How does a small helical protein get a grip on a surface that is part grease and part charge? The site on this target, a Sel1 repeat family protein from Enterobacterales, spreads across several helices, with leucines, methionines and valines lying among acids, lysines and asparagines. A binder has to cover the nonpolar patches while giving the polar groups either a partner or access to water.

The target sequence: MANEYKSICLAAEKGDAGAQTLLGMMYYFGDGAKQDYHNAFQWFEKSAKQGNANAQELLGVMYYNGQGVKQDYHKSFQWCEKSAKQGNANAQVSLGVKYVTGIGVRQNYYLAKKWFGKACDKGEQDGCDMYKKIKQLGY

The starting design, a minibinder of 67 residues: QLSSYEKEEKLKKTYVELQKKNIKAIYKLYLLKFQSGDDEDSEEEEEIEKEVQEERSERIEEFSDIL

Structure prediction before any mutation:
């Protein structure tokens, strides 16, 4: 892990978005580096701004929970939406959940169903299951 | 019967647990790709994705039951 950390850090400093996301997660969990949500957030932000869909999803998580950044449900929604629009099926499920709960965005079961359906179409079973649930609720 | 406040709090907690599983899943896959490079065994990726999917499905089912 120590050698992997050094190699990952070098690639992340050179602008490799995949390495930046991985380095951010190492700080997030404290694996190969001392846990540090502030550093995790900064590396995820660099990768997300380059369009990495996983980093965008992870920024959304950090804003939702106030990890390394002041909690902000609306910014959590915005980053999650960017990731979902790139076809990240996990983010599409999460976006559906945000529309179901109305946390960070105005509640809308029809938009939730739409995003769950998109995740389902990509083979994400959670999307299929939630699509059916929303339909059972009368939407 | 749960109140509207209690239902919202349960949904938030369940969603937070789903997030934790998702992040951990992404981390496992990124580590696998970094350690294996381009010679990565696709069966290992599929097994990891299957295990992760099962854990996430449990959280989604819990979320669904609260609704």
């Amino acid at each position: 892990m120590a050698n992997e950390y050094k190699s990952i850090c070098l690639a992340a400093e050179k602008g490799d978005a995949g390495a930046q996301t991985l380095l951010g997660m190492m700080y997030y969990f404290g694996d190969g580096a001392k846990q540090d949500y502030h550093n995790a957030f900064q590396w995820f932000e660099k990768s997300a701004k380059q369009g990495n869909a996983n980093a965008q999803e992870l920024l959304g998580v950090m804003y939702y929970n106030g990890q390394g950044v002041k909690q902000d449900y609306h910014k959590s929604f915005q980053w999650c939406e960017k990731s979902a629009k790139q076809g990240n099926a996990n983010a599409q499920v999460s976006l559906g959940v945000k529309y179901v709960t109305g946390i960070g965005v105005r509640q809308n079961y029809y938009l939730a169903k739409k995003w769950f359906g998109k995740a389902c179409d990509k083979g994400e079973q959670d999307g299929c299951d939630m699509y059916k649930k929303i339909k059972q609720l009368g939407y | 019967q749960l109140s509207s406040y209690e239902k919202e709090e349960k949904l938030k907690k369940t969603y937070v647990e789903l997030q934790k599983k998702n992040i951990k899943a992404i981390y496992k896959l990124y580590l696998l790709k970094f350690q294996s490079g381009d010679d990565e065994d696709s069966e290992e990726e599929e097994e990891i994705e299957k295990e992760v999917q099962e854990e996430r499905s449990e959280r989604i089912e819990e979320f669904s039951d609260i609704l």

Every structure and binding outcome here comes from prediction, and none has been measured. A script chooses the edits, and each variant is built on, and compared with, the best design so far, called the incumbent.

## Variant 1: Tyr15Trp/Asn22Thr/Ile26Leu

On the binder's first helix, Tyr15 lies against target Tyr64, Ser94 and Val97 and hydrogen bonds to that serine. Binder Asn22 only grazes the surface, while Ile26 meets target Met25 and Asn54. Does Tyr15Trp/Asn22Thr/Ile26Leu loosen the hold?

No, the predicted hold is about the same, so the incumbent stays. Tryptophan gives up the hydrogen bond but reaches target Val93, and leucine adds target Leu58. Extra packing may offset the lost bond.

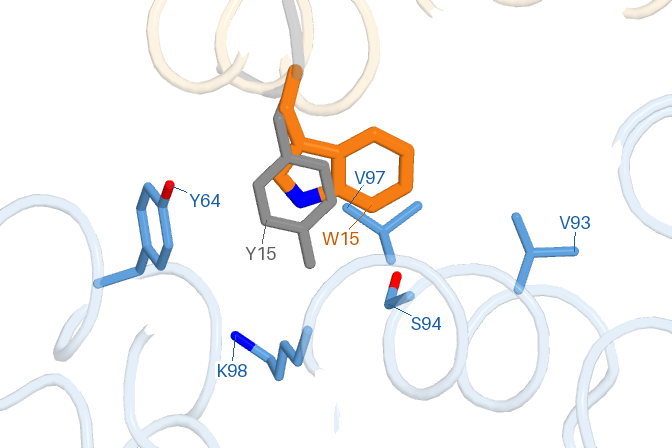
Tyr15Trp, with the old side chain in gray, the new one in orange, and target residues including Tyr64, Val93 and Ser94 in blue. The close-ups each come from a single predicted structure, whose polar contacts are dashed; some don't hold up in repeat predictions, and the text doesn't count them.

## Variant 2: Ile23Ala/Tyr27His/Phe34Tyr

Further along that helix, Ile23 touches target Tyr28, Phe29, Leu58 and Val61. Binder Tyr27 covers target Leu22, Met25, Met26 and Phe29 and hydrogen bonds to Asp31, while binder Phe34 meets target Glu4, Ile8 and Leu22. Is binding worse or better with Ile23Ala/Tyr27His/Phe34Tyr?

Far worse, by prediction. The new tyrosine preserves its position's contacts, but alanine keeps only target Phe29, and histidine only Met25 and Phe29. Shrinking two neighboring side chains probably uncovers too much nonpolar surface, though their effects are not separated.

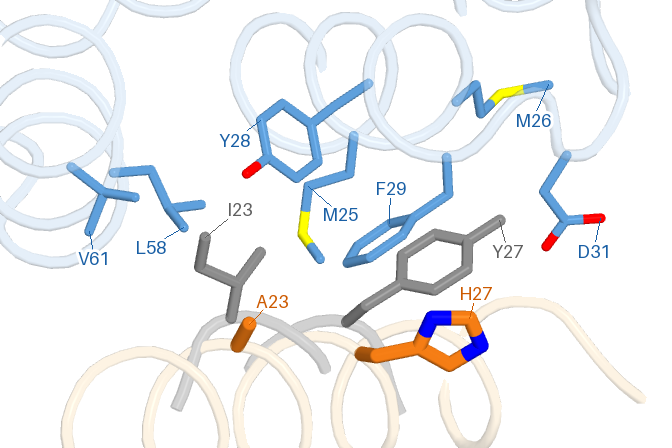
Tyr27His and Ile23Ala beside target Met25, Phe29, Asp31 and Leu58.

## Variant 3: Tyr30Leu/Phe34Arg

Binder Tyr30 rests on target Gly18, Thr21, Leu22 and Met25 and hydrogen bonds to Asn54. A turn away, binder Phe34 covers target Ile8 and its neighbors. Does binding go down after Tyr30Leu/Phe34Arg?

No, it is predicted to stay level, and the edits are set aside. Leucine makes little contact, while arginine keeps target Ile8 and Leu22 and hydrogen bonds to Ser7. Its long hydrocarbon stem may stand in for the ring, but the contacts don't explain why losing the tyrosine costs so little.

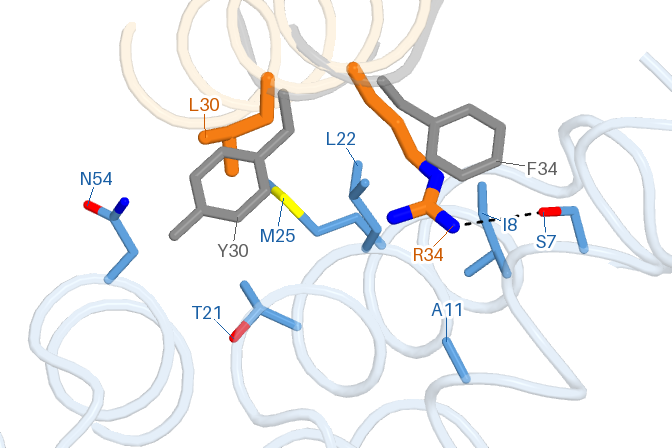
Tyr30Leu and Phe34Arg with target Ser7, Ile8, Leu22 and Asn54.

## Variant 4: Glu8Leu/Gln19Arg

On the first helix, Glu8 brushes target Ile103, and Gln19 sits on target Val61 with a hydrogen bond to Asn65. Does Glu8Leu/Gln19Arg reduce the binder's hold?

Yes, the modelled hold is reduced. Yet leucine gains packing against target Thr101 and Ile103, and arginine trades the Asn65 bond for a salt bridge to target Glu57 and a bond to Ser94. Partly burying a large charged group may cost more than these contacts repay.

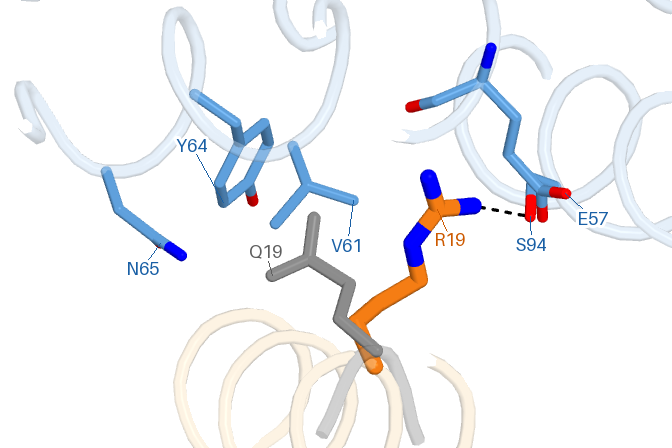
Gln19Arg among target Glu57, Val61, Asn65 and Ser94.

## Variant 5: Ala25Gly/Leu31Phe/Phe63Met

Binder Ala25 has no lasting contact, and Leu31 touches target Leu22. On the second helix, Phe63 spans target Val97, Val100, Thr101 and Met130. Does Ala25Gly/Leu31Phe/Phe63Met make binding worse or better?

Most likely neither, the prediction says, and the incumbent stands. The new phenylalanine adds target Met1 and Glu4, while methionine retains only target Val97. A gain at one end may balance a loss at the other.

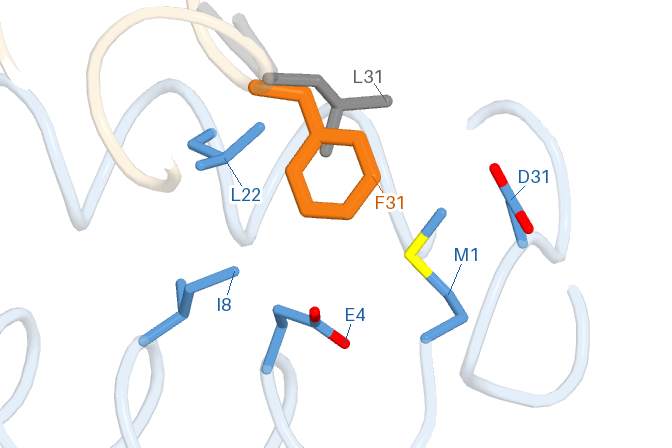
Leu31Phe near target Met1, Glu4 and Leu22.

## Variant 6: Gln53Tyr/Leu67Met

Gln53, on the binder's second helix, hydrogen bonds to target Glu124 and Asp126. The binder's tail residue, Leu67, leans on target Val100, Lys133 and Leu137. Does binding fall with Gln53Tyr/Leu67Met?

Yes, computed binding falls. Tyrosine lies against target Gln125 without either hydrogen bond, and methionine shifts to target Val100 and Met130. Binder Ser64 also loses its backbone bond to target Lys133, so lost polar contacts are a plausible cause.

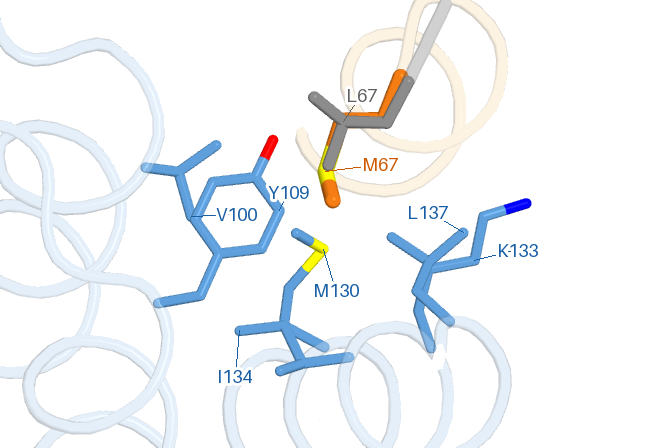
Leu67Met with target Val100, Met130, Lys133 and Leu137.

## Variant 7: Phe34Asp/Leu67Thr

Binder Phe34 and Leu67 cover nonpolar patches at opposite ends of the site, around target Ile8 and Val100 respectively. Does Phe34Asp/Leu67Thr weaken the grip?

Yes, the predicted grip is far weaker. The binder cannot be placed reliably, so there are no new contacts to interpret. Short polar side chains, especially a charged aspartate, are presumably poor covers for these patches.

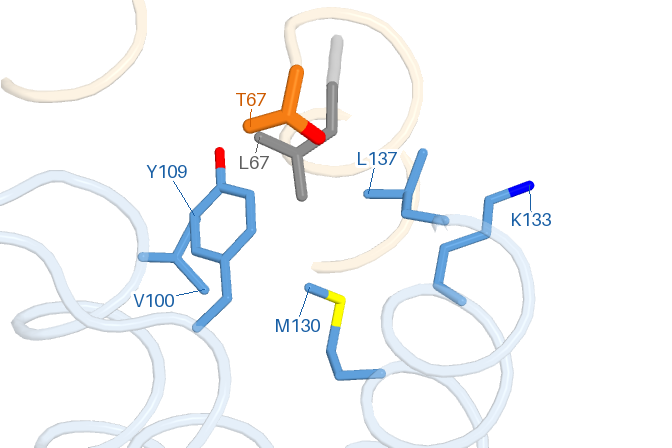
Leu67Thr with target Val100, Lys133 and Leu137.

## Variant 8: Leu18Tyr/Ile23Ala

Leu18, on the binder's first helix, makes no consistent contact, whereas Ile23 sits in the patch around target Phe29 and Leu58. Is Leu18Tyr/Ile23Ala worse or better for binding?

Better, by prediction, and it becomes the incumbent. Tyrosine reaches target Val93 and hydrogen bonds to Asn90, while alanine only skims its patch. The likeliest reading is that an idle position now supplies a useful ring and hydroxyl, though neither edit is tested alone. The result also turns suspicion in variant 2 toward Tyr27His.

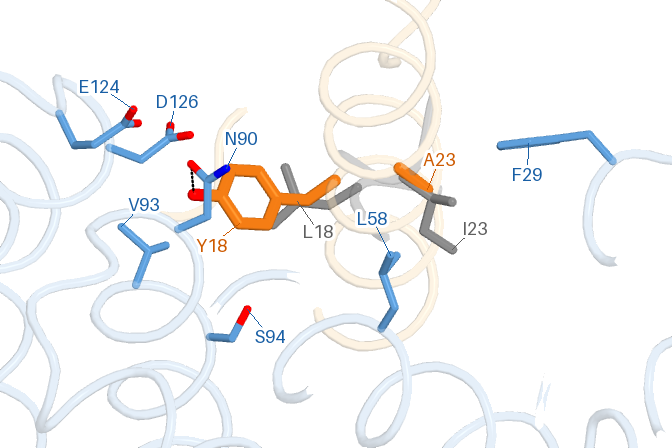
Ile23Ala and Leu18Tyr with target Phe29, Leu58, Asn90 and Val93.

## Variant 9: Leu11Lys/Arg59Gly/Leu67Ala

In this incumbent, Leu11 touches target Thr101, Arg59 forms a salt bridge with target Asp126, and Leu67 meets target Val100, Tyr109, Lys133 and Leu137. Does binding drop after Leu11Lys/Arg59Gly/Leu67Ala?

No, modelled binding stays level, and the edits are not kept. Lysine and glycine make little or no contact, and alanine touches just target Met130. Binder Lys21 now pairs with target Asp126, which may compensate for the missing arginine.

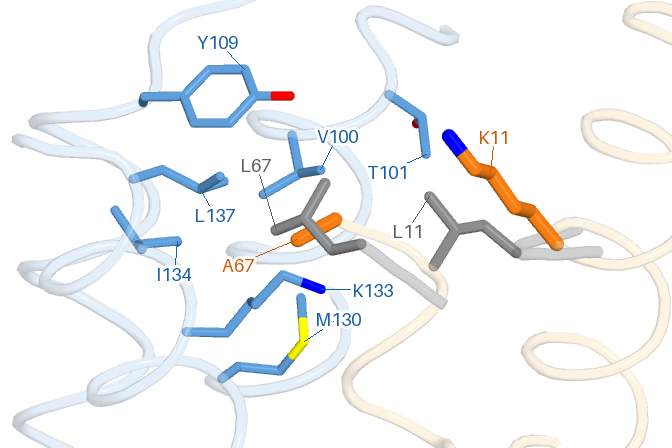
Leu67Ala and Leu11Lys near target Val100, Thr101 and Met130.

## Variant 10: Tyr15Val/Ser64Tyr

Binder Tyr15 bridges target Tyr64, Ser94 and Val97, while the binder's own Ser64 touches target Asp129. Does Tyr15Val/Ser64Tyr loosen the hold?

Yes, the hold is predicted to loosen. Valine reaches only target Tyr64, and the new tyrosine adds target Met130. A short branched side chain probably cannot fill the space that a ring occupies at binder position 15.

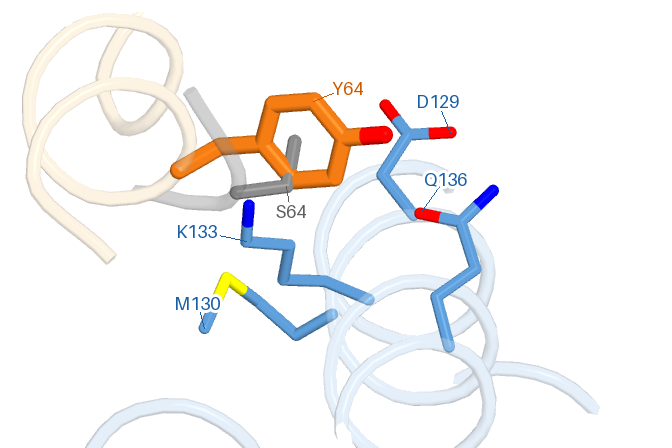
Ser64Tyr beside target Asp129, Met130 and Lys133.

## Variant 11: Gln19Arg/Ser64Lys

Binder Gln19 still sits on target Val61 and bonds to Asn65, and binder Ser64 rests against target Asp129. Does binding get worse or better with Gln19Arg/Ser64Lys?

Far worse, according to the prediction. Lysine adds contacts with target Met130 and Lys133. Arginine again leaves target Asn65 to pair with Glu57, but now lies close to the positive charge of target Lys98. Both variants carrying Gln19Arg lose ground, which suggests that this spot prefers a neutral amide even when a salt bridge is available.

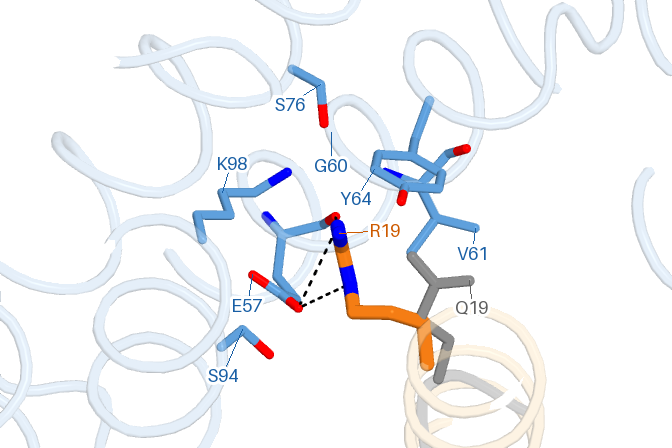
Gln19Arg among target Glu57, Val61 and Lys98.

## Variant 12: Tyr15Phe/Phe34Tyr/Phe63Leu

The binder's Tyr15 hydrogen bonds to target Ser94, its Phe34 covers target Ile8 and Leu22, and its Phe63 meets target Val97, Asp126 and Met130. Does binding go down with Tyr15Phe/Phe34Tyr/Phe63Leu?

No, it is expected to stay level, leaving the incumbent in place. Phenylalanine keeps the packing at position 15 without the bond, tyrosine gains a bond to target Ser7, and leucine retains only target Val97. At position 15, the ring seems to matter more than the hydroxyl.

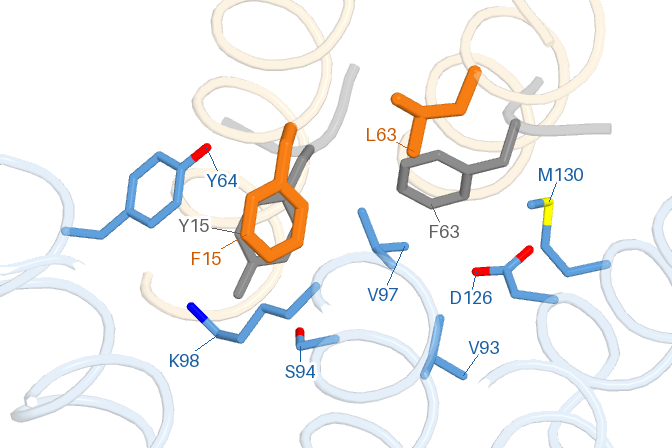
Tyr15Phe and Phe63Leu with target Tyr64, Ser94, Val97 and Met130.

## Variant 13: Tyr15Phe/Asn22Glu/Tyr30Phe

Binder Tyr15 bonds to target Ser94, Asn22 touches target Asn90, and Tyr30 bonds to target Asn52 and Asn54. Does Tyr15Phe/Asn22Glu/Tyr30Phe reduce the hold?

Yes, the computed hold is greatly reduced. Both rings keep most of their packing but lose their hydrogen bonds, and glutamate lands beside target Glu57. Since each tyrosine has been replaced before without a net cost, repulsion between the two acids is the leading suspect, though losing both hydroxyls could contribute.

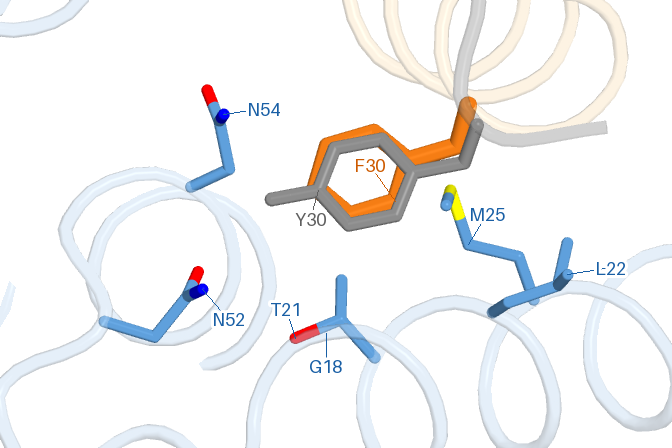
Tyr30Phe with target Thr21, Leu22, Met25, Asn52 and Asn54.

## Variant 14: Ala23Ser/Ile26Met/Arg59Met

Binder Ala23 hardly reaches the surface, Ile26 lies on target Met25, Asn54 and Leu58, and Arg59 pairs with target Asp126. Is binding worse or better after Ala23Ser/Ile26Met/Arg59Met?

Better, the prediction says, and all three edits pass into the new incumbent. Serine remains a light contact, binder Met26 keeps isoleucine's partners, and Met59 gives up the salt bridge. Binder Tyr18 now packs against and hydrogen bonds to target Asp126. That exchange, or a closer fit by the flexible methionine at position 26, may help, but the contacts offer no clear explanation.

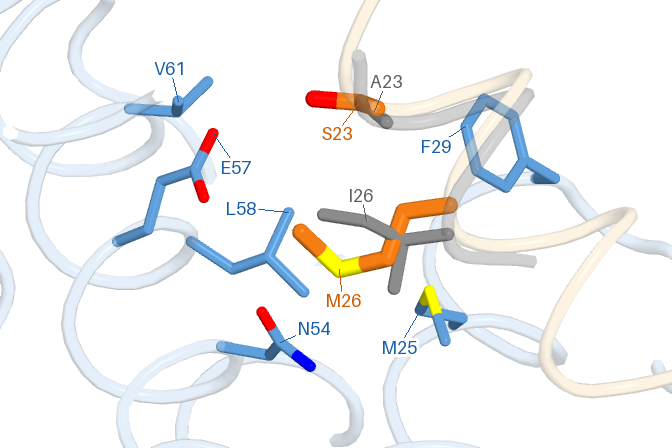
Ile26Met and Ala23Ser with target Met25, Phe29, Asn54 and Leu58.

## Variant 15: Lys12Met/Met26Leu/Leu31Lys

The binder's Lys12 touches target Ile103, its Met26 covers target Met25, Asn54 and Leu58, and its Leu31 meets target Met1 and Leu22. Does binding fall after Lys12Met/Met26Leu/Leu31Lys?

Yes, it is predicted to fall. The new methionine keeps target Ile103, but leucine loses target Met25, and lysine abandons its nonpolar partners for a salt bridge to target Asp31. Binder Tyr18 also shifts from target Val93 and Asp126 to Asn90. The new charge pair probably fails to repay the lost packing.

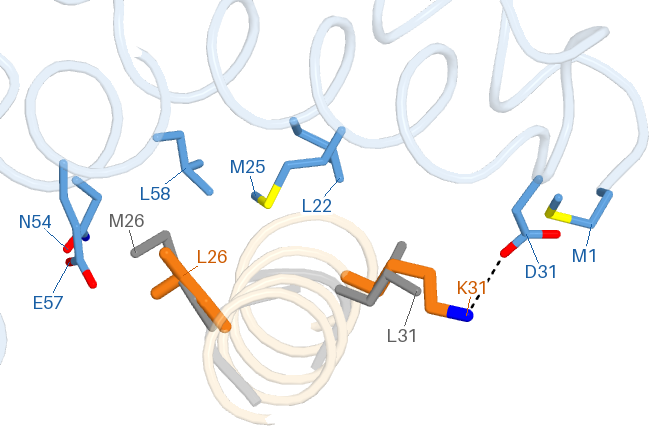
Met26Leu and Leu31Lys near target Met1, Leu22, Met25 and Asp31.

## Variant 16: Tyr15Phe/Tyr27Leu/Gln35Phe

Binder Tyr15 and Gln35 hydrogen bond to target Ser94 and Glu4 respectively, while binder Tyr27 spreads over the patch around target Met25 and bonds to Asp31. Does Tyr15Phe/Tyr27Leu/Gln35Phe weaken the grip?

Yes, the modelled grip is much weaker. Both phenylalanines still pack, but all three hydrogen bonds vanish, and leucine no longer reaches target Leu22 or Met26. Because Tyr15Phe is tolerated in variant 12 and both replacements of Tyr27 accompany large losses, Tyr27Leu is the likeliest cause.

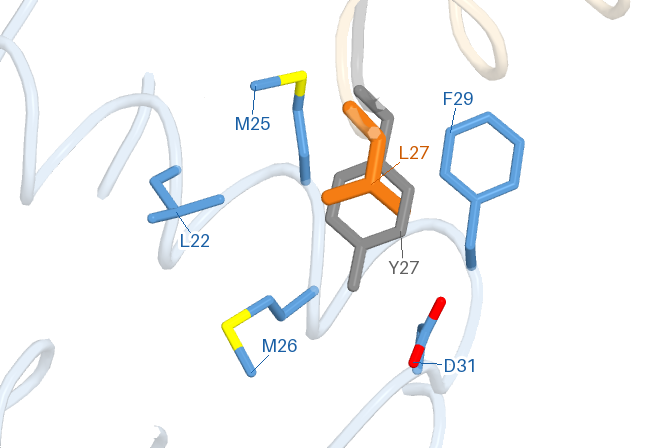
Tyr27Leu against target Leu22, Met25, Met26, Phe29 and Asp31.

## What the predictions favor

The best design is variant 14, which carries Leu18Tyr/Ile23Ser/Ile26Met/Arg59Met relative to the start. It is predicted to bind far better than the starting design, and its interface is modelled with confidence.

Its sequence: QLSSYEKEEKLKKTYVEYQKKNSKAMYKLYLLKFQSGDDEDSEEEEEIEKEVQEERSEMIEEFSDIL

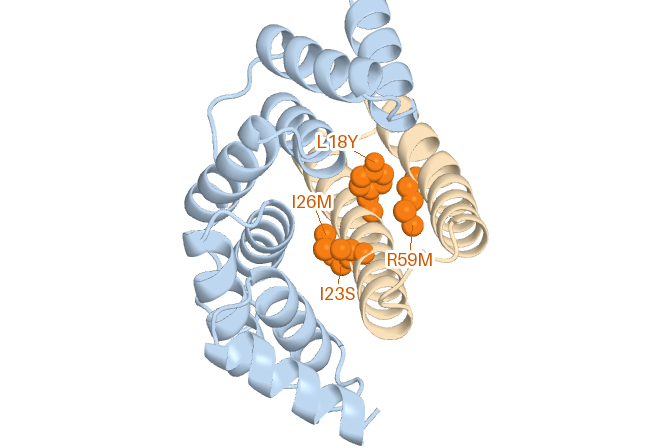
The whole final complex, with the target in pale blue, the binder in pale orange, and side chains that differ from the start as orange spheres.

Since the edits always come in groups, lessons about single positions are inferences. The predictions favor a first helix that lays aromatic rings along the site. Binder Tyr27 has the strongest case, covering the patch around target Met25 and Phe29 while bonding to Asp31. Binder position 15 appears to need a ring, with tyrosine, phenylalanine and tryptophan all tolerated, and Tyr18 adds packing and a hydrogen bond near target Val93. Around these rings, the favored binder residues are a neutral glutamine at 19, methionine at 26 and a nonpolar side chain at 31, while 23 can be small.

Binder Tyr30 and Phe34 extend the interface at one end, and Ile60, Phe63 and Leu67 cover the region around target Val100 and Met130 at the other, with binder Arg56 pairing with target Glu124 and Asp126. Positions 30, 34, 63 and 67 all tolerate some substitution.

The predictions argue against shrinking the binder's rings at 15 or 27, placing arginine at 19, setting an acid at 22 beside target Glu57, or making both 34 and 67 short and polar. They tend to favor broad nonpolar coverage edged with hydrogen bonds over a new salt bridge that displaces either.